Side-chain replacements in a nanobody against a Nostoc RidA family protein

The surface covered by the nanobody was a mostly helical patch, with adjoining loops, on a RidA family protein from an unclassified Nostoc. It mixed acidic side chains with hydrophobic and polar ones and an arginine. All structures and binding outcomes described here came from computation, and none was measured.

Target sequence: MSYREVIIPKGMEILFEKFHYCPGIKVGNTLYISGQVGRDENLQVVKGIEAQFVQAFENVNLVLEAGGATFDNVVEMMTYHVTGAGLGELQTEAIASSQSPNIIPFLPIFMQVKDRYFTNNFPTWTGLGVVGLSTPGLIVEIKCMAIVDS

Starting nanobody: QVQLVETGGGLVQAGGSLRLSCAASGRTSILLLMAWFRQAPGTEREFVALISWGGTAYYADSVKGRFVISRDNDKNMAYLQMNSLKSEDTAIYYCGAAVKRDSRIRRRVEGYDYWGQGTQVTVSS

This is the structural model for those sequences.
């Protein structure tokens, strides 16, 4: 018997079948969740800064729910924020909003969105700037780990 | 401030179908949840269905398989397609919206920040 359970939300089968990674893996009460980005159900990058952050969190939710968890069960969150030239057309807007180089772009908007998902139990959090993500136009990737209540 | 307006209520025979619409206006932030609740005379407002901004839908057991909730984020609309209607579905249907996503209360009235005026659905035998 395998010690782990593969977690595949409806609509994420292609990740397992074609790209050969698991949207989630559950080991005992621990749910490991692959990093989620702001792509919609048609795998298109969502336009708009707030909207892309929301979509990334909604994709985390799909894996959480398939694993029997909610955002209240998330104990660790890592976020990867595209910076500099990786932002493409958004770079000018990011500079204007930050007032400083090397600040994570659009962080105030991200913080407001995050607070709408974590309303009771707050996870540990590491946020990093990165040169890019898997597809042009992505601005954030969110990696969570959850502990599922019995 | 967000304003919600329901339309599409009316009188329909049992076994029939009806589609409710909810238009949201005036919003400054993305509404993470939109939902339908209903209230029959002498009862409390009860959960029917909700849909997240990302399209994930949840249903009360009493309507699962008969009702379909959807939303159009570009138009700030939510819809409730009600099929195989029963006399027990007779109620005032309210649209609710929330800017936060709290899993503990998403099926409860307290989980929603804005409400519409309601639209009457009457299912005749």

Residues were numbered sequentially along each chain, without an antibody numbering scheme. Each round made replacements in the running best, initially the starting nanobody.

Round 1 tried K100F in CDR3, and computed binding went down sharply. Lys100 had rested against target Arg116 and Thr119, whereas the phenylalanine variant could not be placed reliably on the target. A rigid ring may fit poorly where a slender, flexible chain had lain.

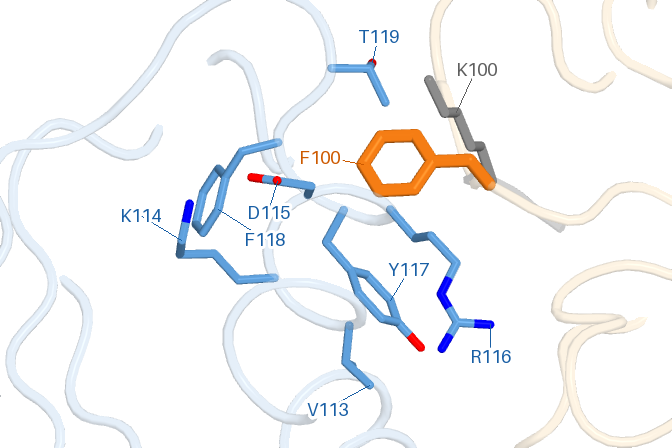
K100F laid onto the earlier pose near target Arg116 and Thr119, with the old side chain gray, the new one orange and target residues blue. Throughout, dashed lines are the polar contacts of just the one model drawn; the discussion ignores those that don't recur across predictions.

With I30Y in round 2, predicted affinity fell steeply. Ile30 in CDR1 had sat against target Glu50, Ala51 and Val54, its backbone hydrogen bonding to Glu50 and Arg116. No dependable binding arrangement emerged with tyrosine, which was possibly too large for that space.

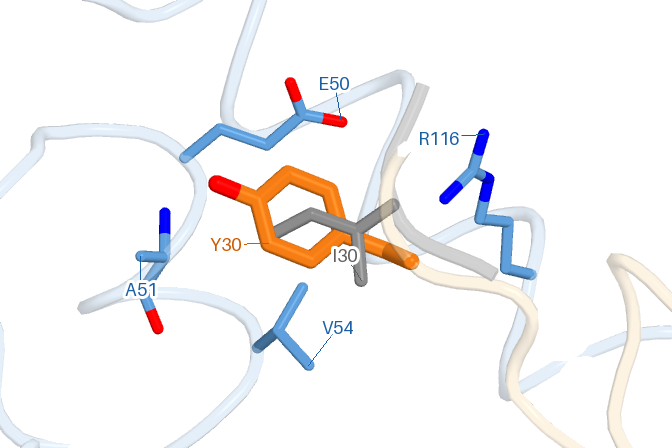
I30Y beside target Glu50, Ala51, Val54 and Arg116.

Round 3 introduced G54D in CDR2, and the modelled interface deteriorated badly. Gly54 had only grazed target Gln55 and Glu58. The variant's position was uncertain, but a carboxylate so near Glu58 would plausibly be repelled.

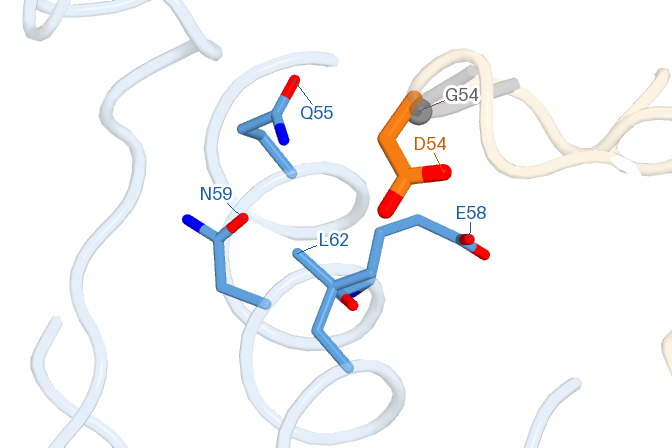
G54D laid onto the earlier pose near target Gln55, Glu58, Asn59 and Leu62.

In round 4, V99P lowered predicted affinity. Both valine and proline at this CDR3 position made only glancing contact with target Arg116. Elsewhere, binder Ser29 gained a hydrogen bond to Arg116, while binder Arg104 lost its salt bridge to target Asp72. Proline restricts the backbone, so it may have acted through the shape of the loop.

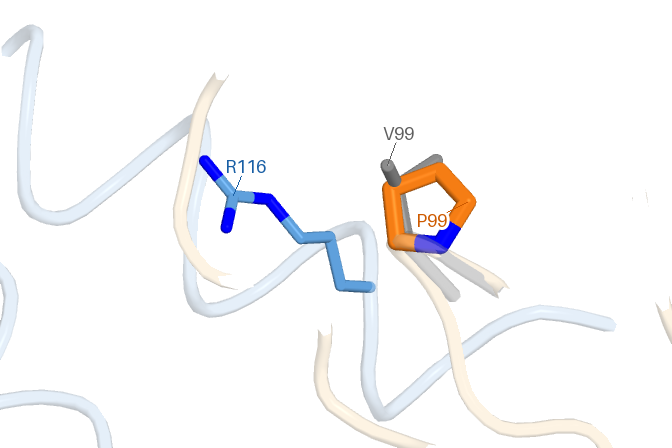
V99P next to target Arg116.

T56D followed in round 5, and computed binding went far down. Thr56 in CDR2 had leaned on target Leu62, and the variant had no trustworthy placement. Aspartate was probably a poor partner for a leucine with acidic neighbors.

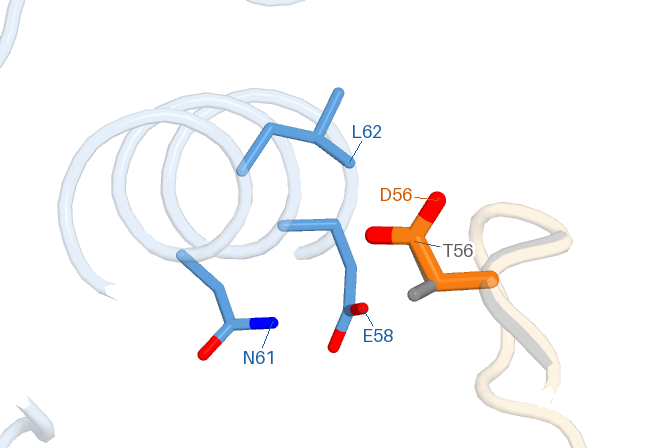
T56D laid onto the earlier pose near target Glu58, Asn61 and Leu62.

Round 6 tested R104M in CDR3, and predicted affinity held about level. Methionine kept the contact with target Asn120 but gave up the salt bridge to target Asp72, which gained a hydrogen bond from binder Ser103. The salt bridge thus appeared dispensable or readily compensated. Arg104 stayed.

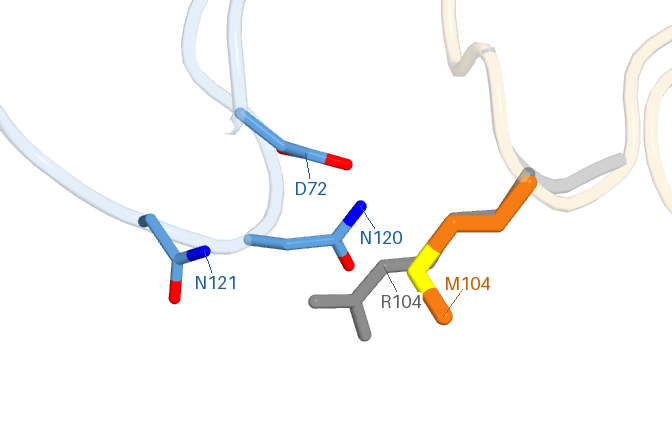
R104M with target Asp72, Asn120 and Asn121.

Y58I, in round 7, left computed binding essentially unchanged. Tyr58 in CDR2 had touched and hydrogen bonded to target Glu65, while isoleucine made no lasting contact. Target Asp72 again gained a hydrogen bond from binder Ser103 and lost its salt bridge with binder Arg104. These contacts did not explain why the losses cost so little. The replacement was not kept.

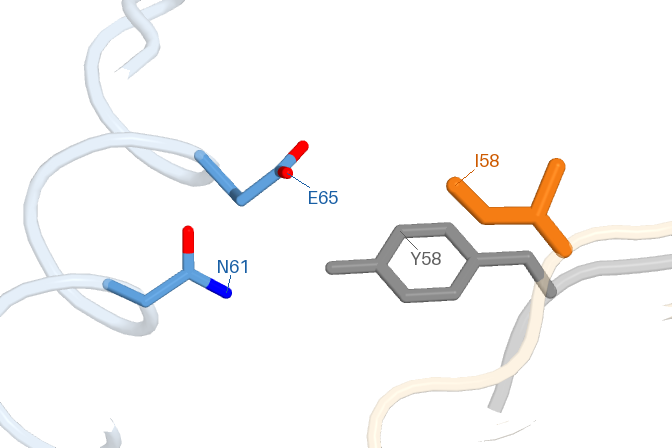
Y58I with target Asn61 and Glu65.

Round 8 combined V99G/D102A, and the modelled interface deteriorated severely. Val99 had brushed target Arg116. Asp102 had hydrogen bonded to target Thr119 and Asn120, despite lying near the like-charged Asp72. The variant could not be positioned with confidence. A looser CDR3, the missing hydrogen bonds or both could have been responsible.

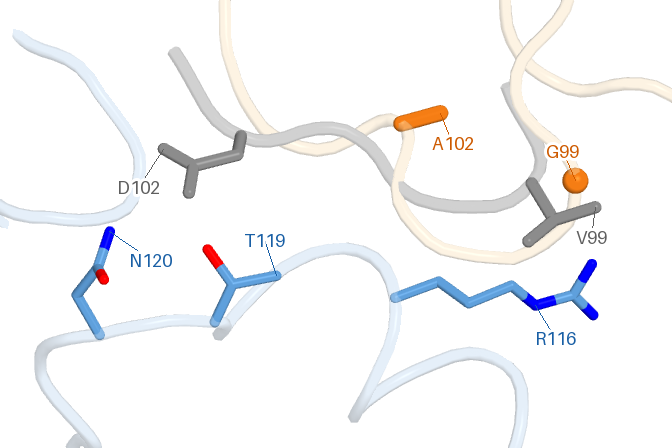
V99G/D102A laid onto the earlier pose near target Arg116, Thr119 and Asn120.

After S29D in round 9, predicted affinity was about the same. Ser29 in CDR1 had scarcely reached target Glu50 and Arg116, and aspartate put a negative charge near Glu50. New hydrogen bonds, from the binder's Gly54 backbone to target Glu58 and from its Ser103 to target Asp72, may have offset any repulsion. The starting nanobody remained the running best.

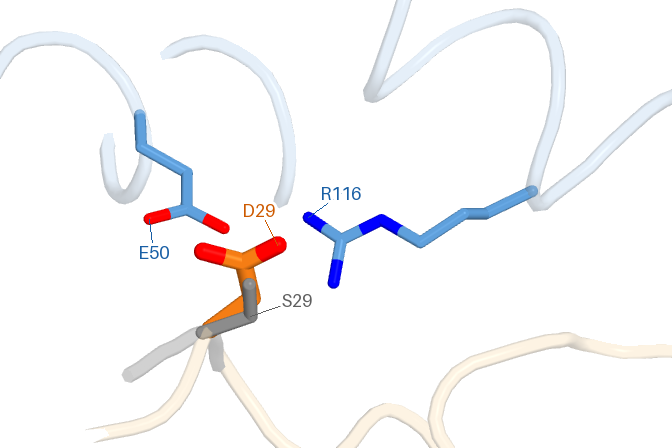
S29D with target Glu50 and Arg116.

Round 10 paired S29R/R106K, and computed binding went up. Where serine had hardly touched, Arg29 lay against target Arg116, although this brought positive charges together. In CDR3, Lys106 preserved the salt bridge that arginine had made to target Glu65. Neither replacement was tried alone, so the gain could not be assigned to either. Both entered the running best.

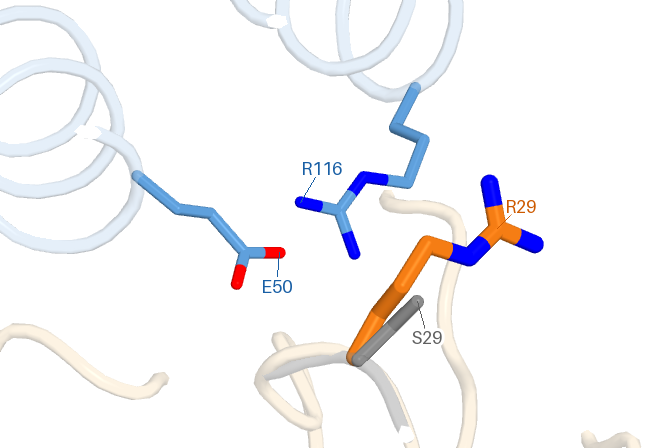
S29R with target Glu50 and Arg116.

Round 11 made the replacement R29P, and predicted affinity rose. Proline had no persistent target contact, so both the packing against target Arg116 and the close pairing of like charges disappeared. Relief of repulsion may have helped, though aspartate here had tolerated a like charge nearby. Stiffening of CDR1 was another possibility. Pro29 was carried forward with Lys106.

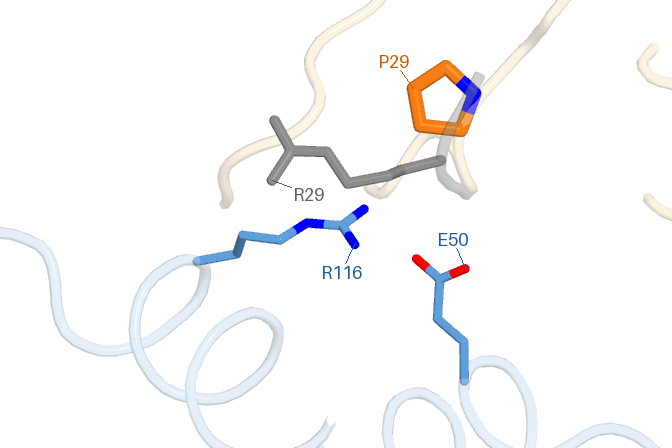
R29P with target Glu50 and Arg116.

With S103Y in round 12, the modelled interface deteriorated. In the running best, Ser103 of CDR3 touched target Thr70 and hydrogen bonded to both Thr70 and Asp72. Tyrosine kept only the packing against Thr70, suggesting that a small polar side chain suited this spot better. Serine stayed.

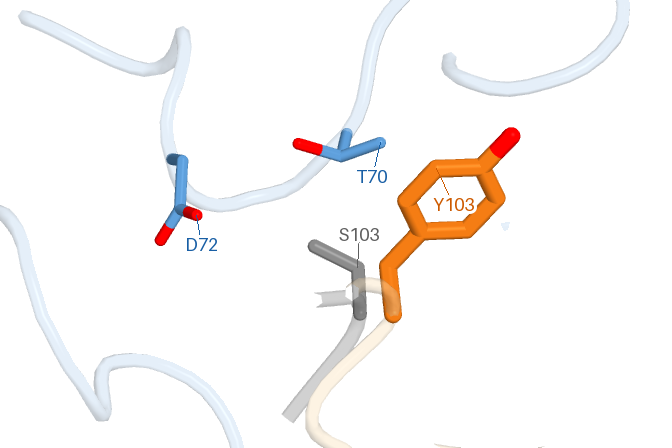
S103Y beside target Thr70 and Asp72.

Round 13 tried R101F in CDR3, and computed binding went up. Arg101 had formed salt bridges with target Glu58 and Glu65 and rested on Tyr117. Phenylalanine lost those bridges but nestled against target Asn61, Phe71 and Tyr117, keeping the backbone-to-backbone hydrogen bond with Arg116. A ring probably suited this partly aromatic surface better than a charged group that had to shed water to sit there. Phe101 joined the running best.

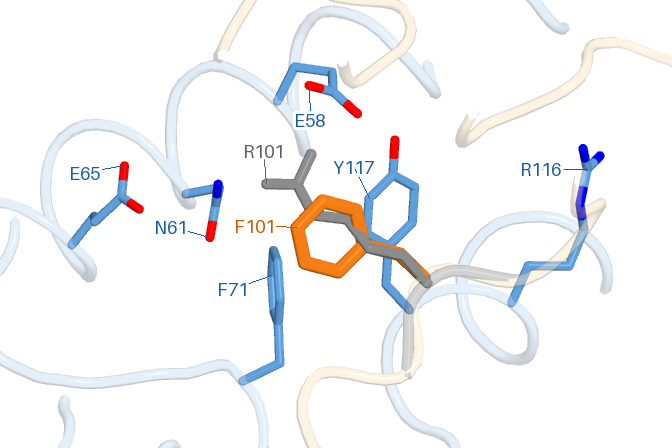
R101F among target Glu58, Asn61, Glu65, Phe71, Arg116 and Tyr117.

In round 14, L32F sent predicted affinity steeply down. Leu32 in CDR1 had fitted against target Val54, Arg116 and Tyr117, and no reliable complex was obtained with phenylalanine. Leucine may already have filled the available room, and it was retained.

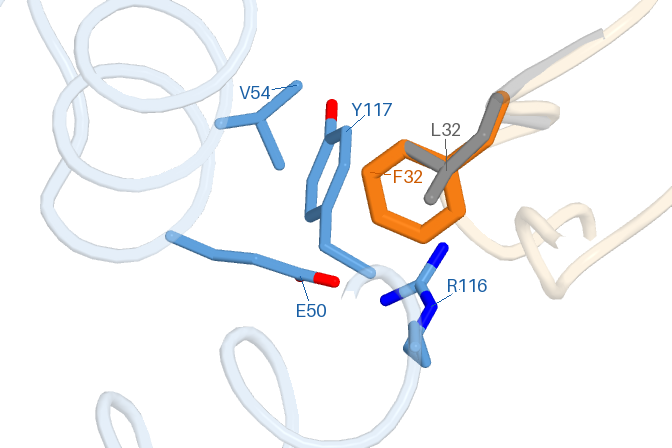
L32F laid onto the earlier pose near target Val54, Arg116 and Tyr117.

Round 15 combined Y58I/S103D, and computed binding went down heavily. Tyr58 by then hydrogen bonded to target Asn61 and Glu65, whereas isoleucine only skimmed Glu65. Asp103 kept serine's contact with target Thr70 and added a hydrogen bond to the backbone of Phe71. The earlier neutral result for Y58I cast suspicion on the added acid near target Asp72, but the binder had since changed, so the cause remained unresolved. Neither replacement was kept.

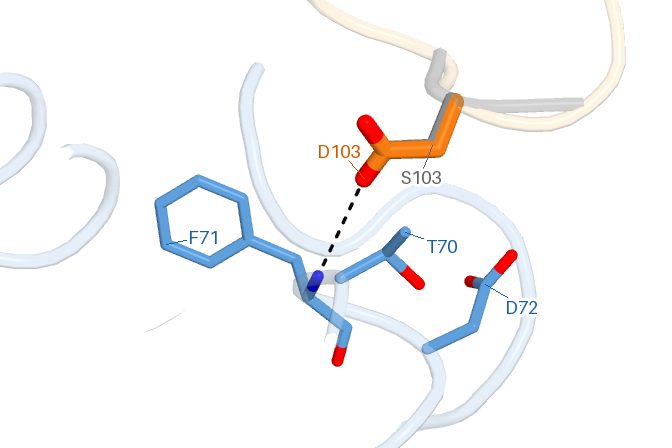
S103D with target Thr70, Phe71 and Asp72.

Round 16 tested W53F/G54M in CDR2, and the modelled interface deteriorated greatly. Trp53 had covered target Ala51, Val54 and Gln55, and the smaller ring no longer reached Gln55. Met54 lay against target Glu58 and Leu62 but lacked glycine's backbone hydrogen bond to Glu58. Elsewhere, binder Lys106 gained a salt bridge to target Glu65, and binder Asp102 stopped packing against target Thr119. The losses apparently outweighed the new contacts, though the two replacements could not be separated. The running best stood.

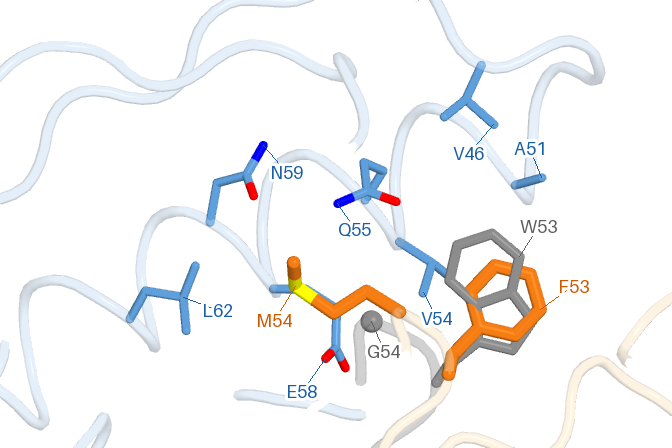
W53F/G54M near target Ala51, Val54, Gln55, Glu58 and Leu62.

The best design overall was the one from round 13, carrying S29P/R101F/R106K relative to the start. Its predicted affinity was far higher than that of the starting nanobody, and its interface was modelled with confidence.

Final nanobody: QVQLVETGGGLVQAGGSLRLSCAASGRTPILLLMAWFRQAPGTEREFVALISWGGTAYYADSVKGRFVISRDNDKNMAYLQMNSLKSEDTAIYYCGAAVKFDSRIKRRVEGYDYWGQGTQVTVSS

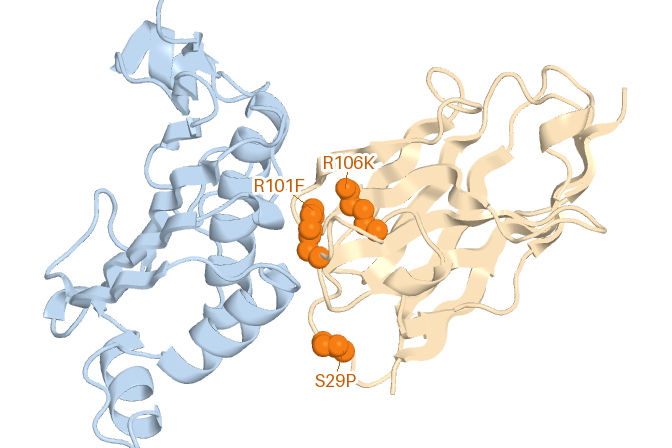
The whole final complex, with the target pale blue, the binder pale orange and side chains that differ from the start as orange spheres.

Taken together, the predictions favored a binder that covered target Ala51, Val54 and Tyr117 with closely fitted hydrophobic side chains: aliphatic Ile30 and Leu32, and the broad ring of Trp53. At binder position 101 they preferred an aromatic ring against target Phe71 and Tyr117, even at the price of salt bridges. Around this core, binder Ser52 and the Gly54 backbone hydrogen bonded to target Glu58, binder Tyr58 to target Asn61 and Glu65, and binder Asp102 to target Thr119 and Asn120. The binder's backbone at positions 30, 99 and 101 held target Arg116.

The predictions also favored flexible Lys100, small polar Ser103 and proline over arginine at binder position 29, while position 104 accepted either arginine or methionine. They disfavored aromatic replacements at binder positions 30, 32, 100 and 103, proline at 99, and aspartate at 54 or 56, where the binder faced the target's acidic helix.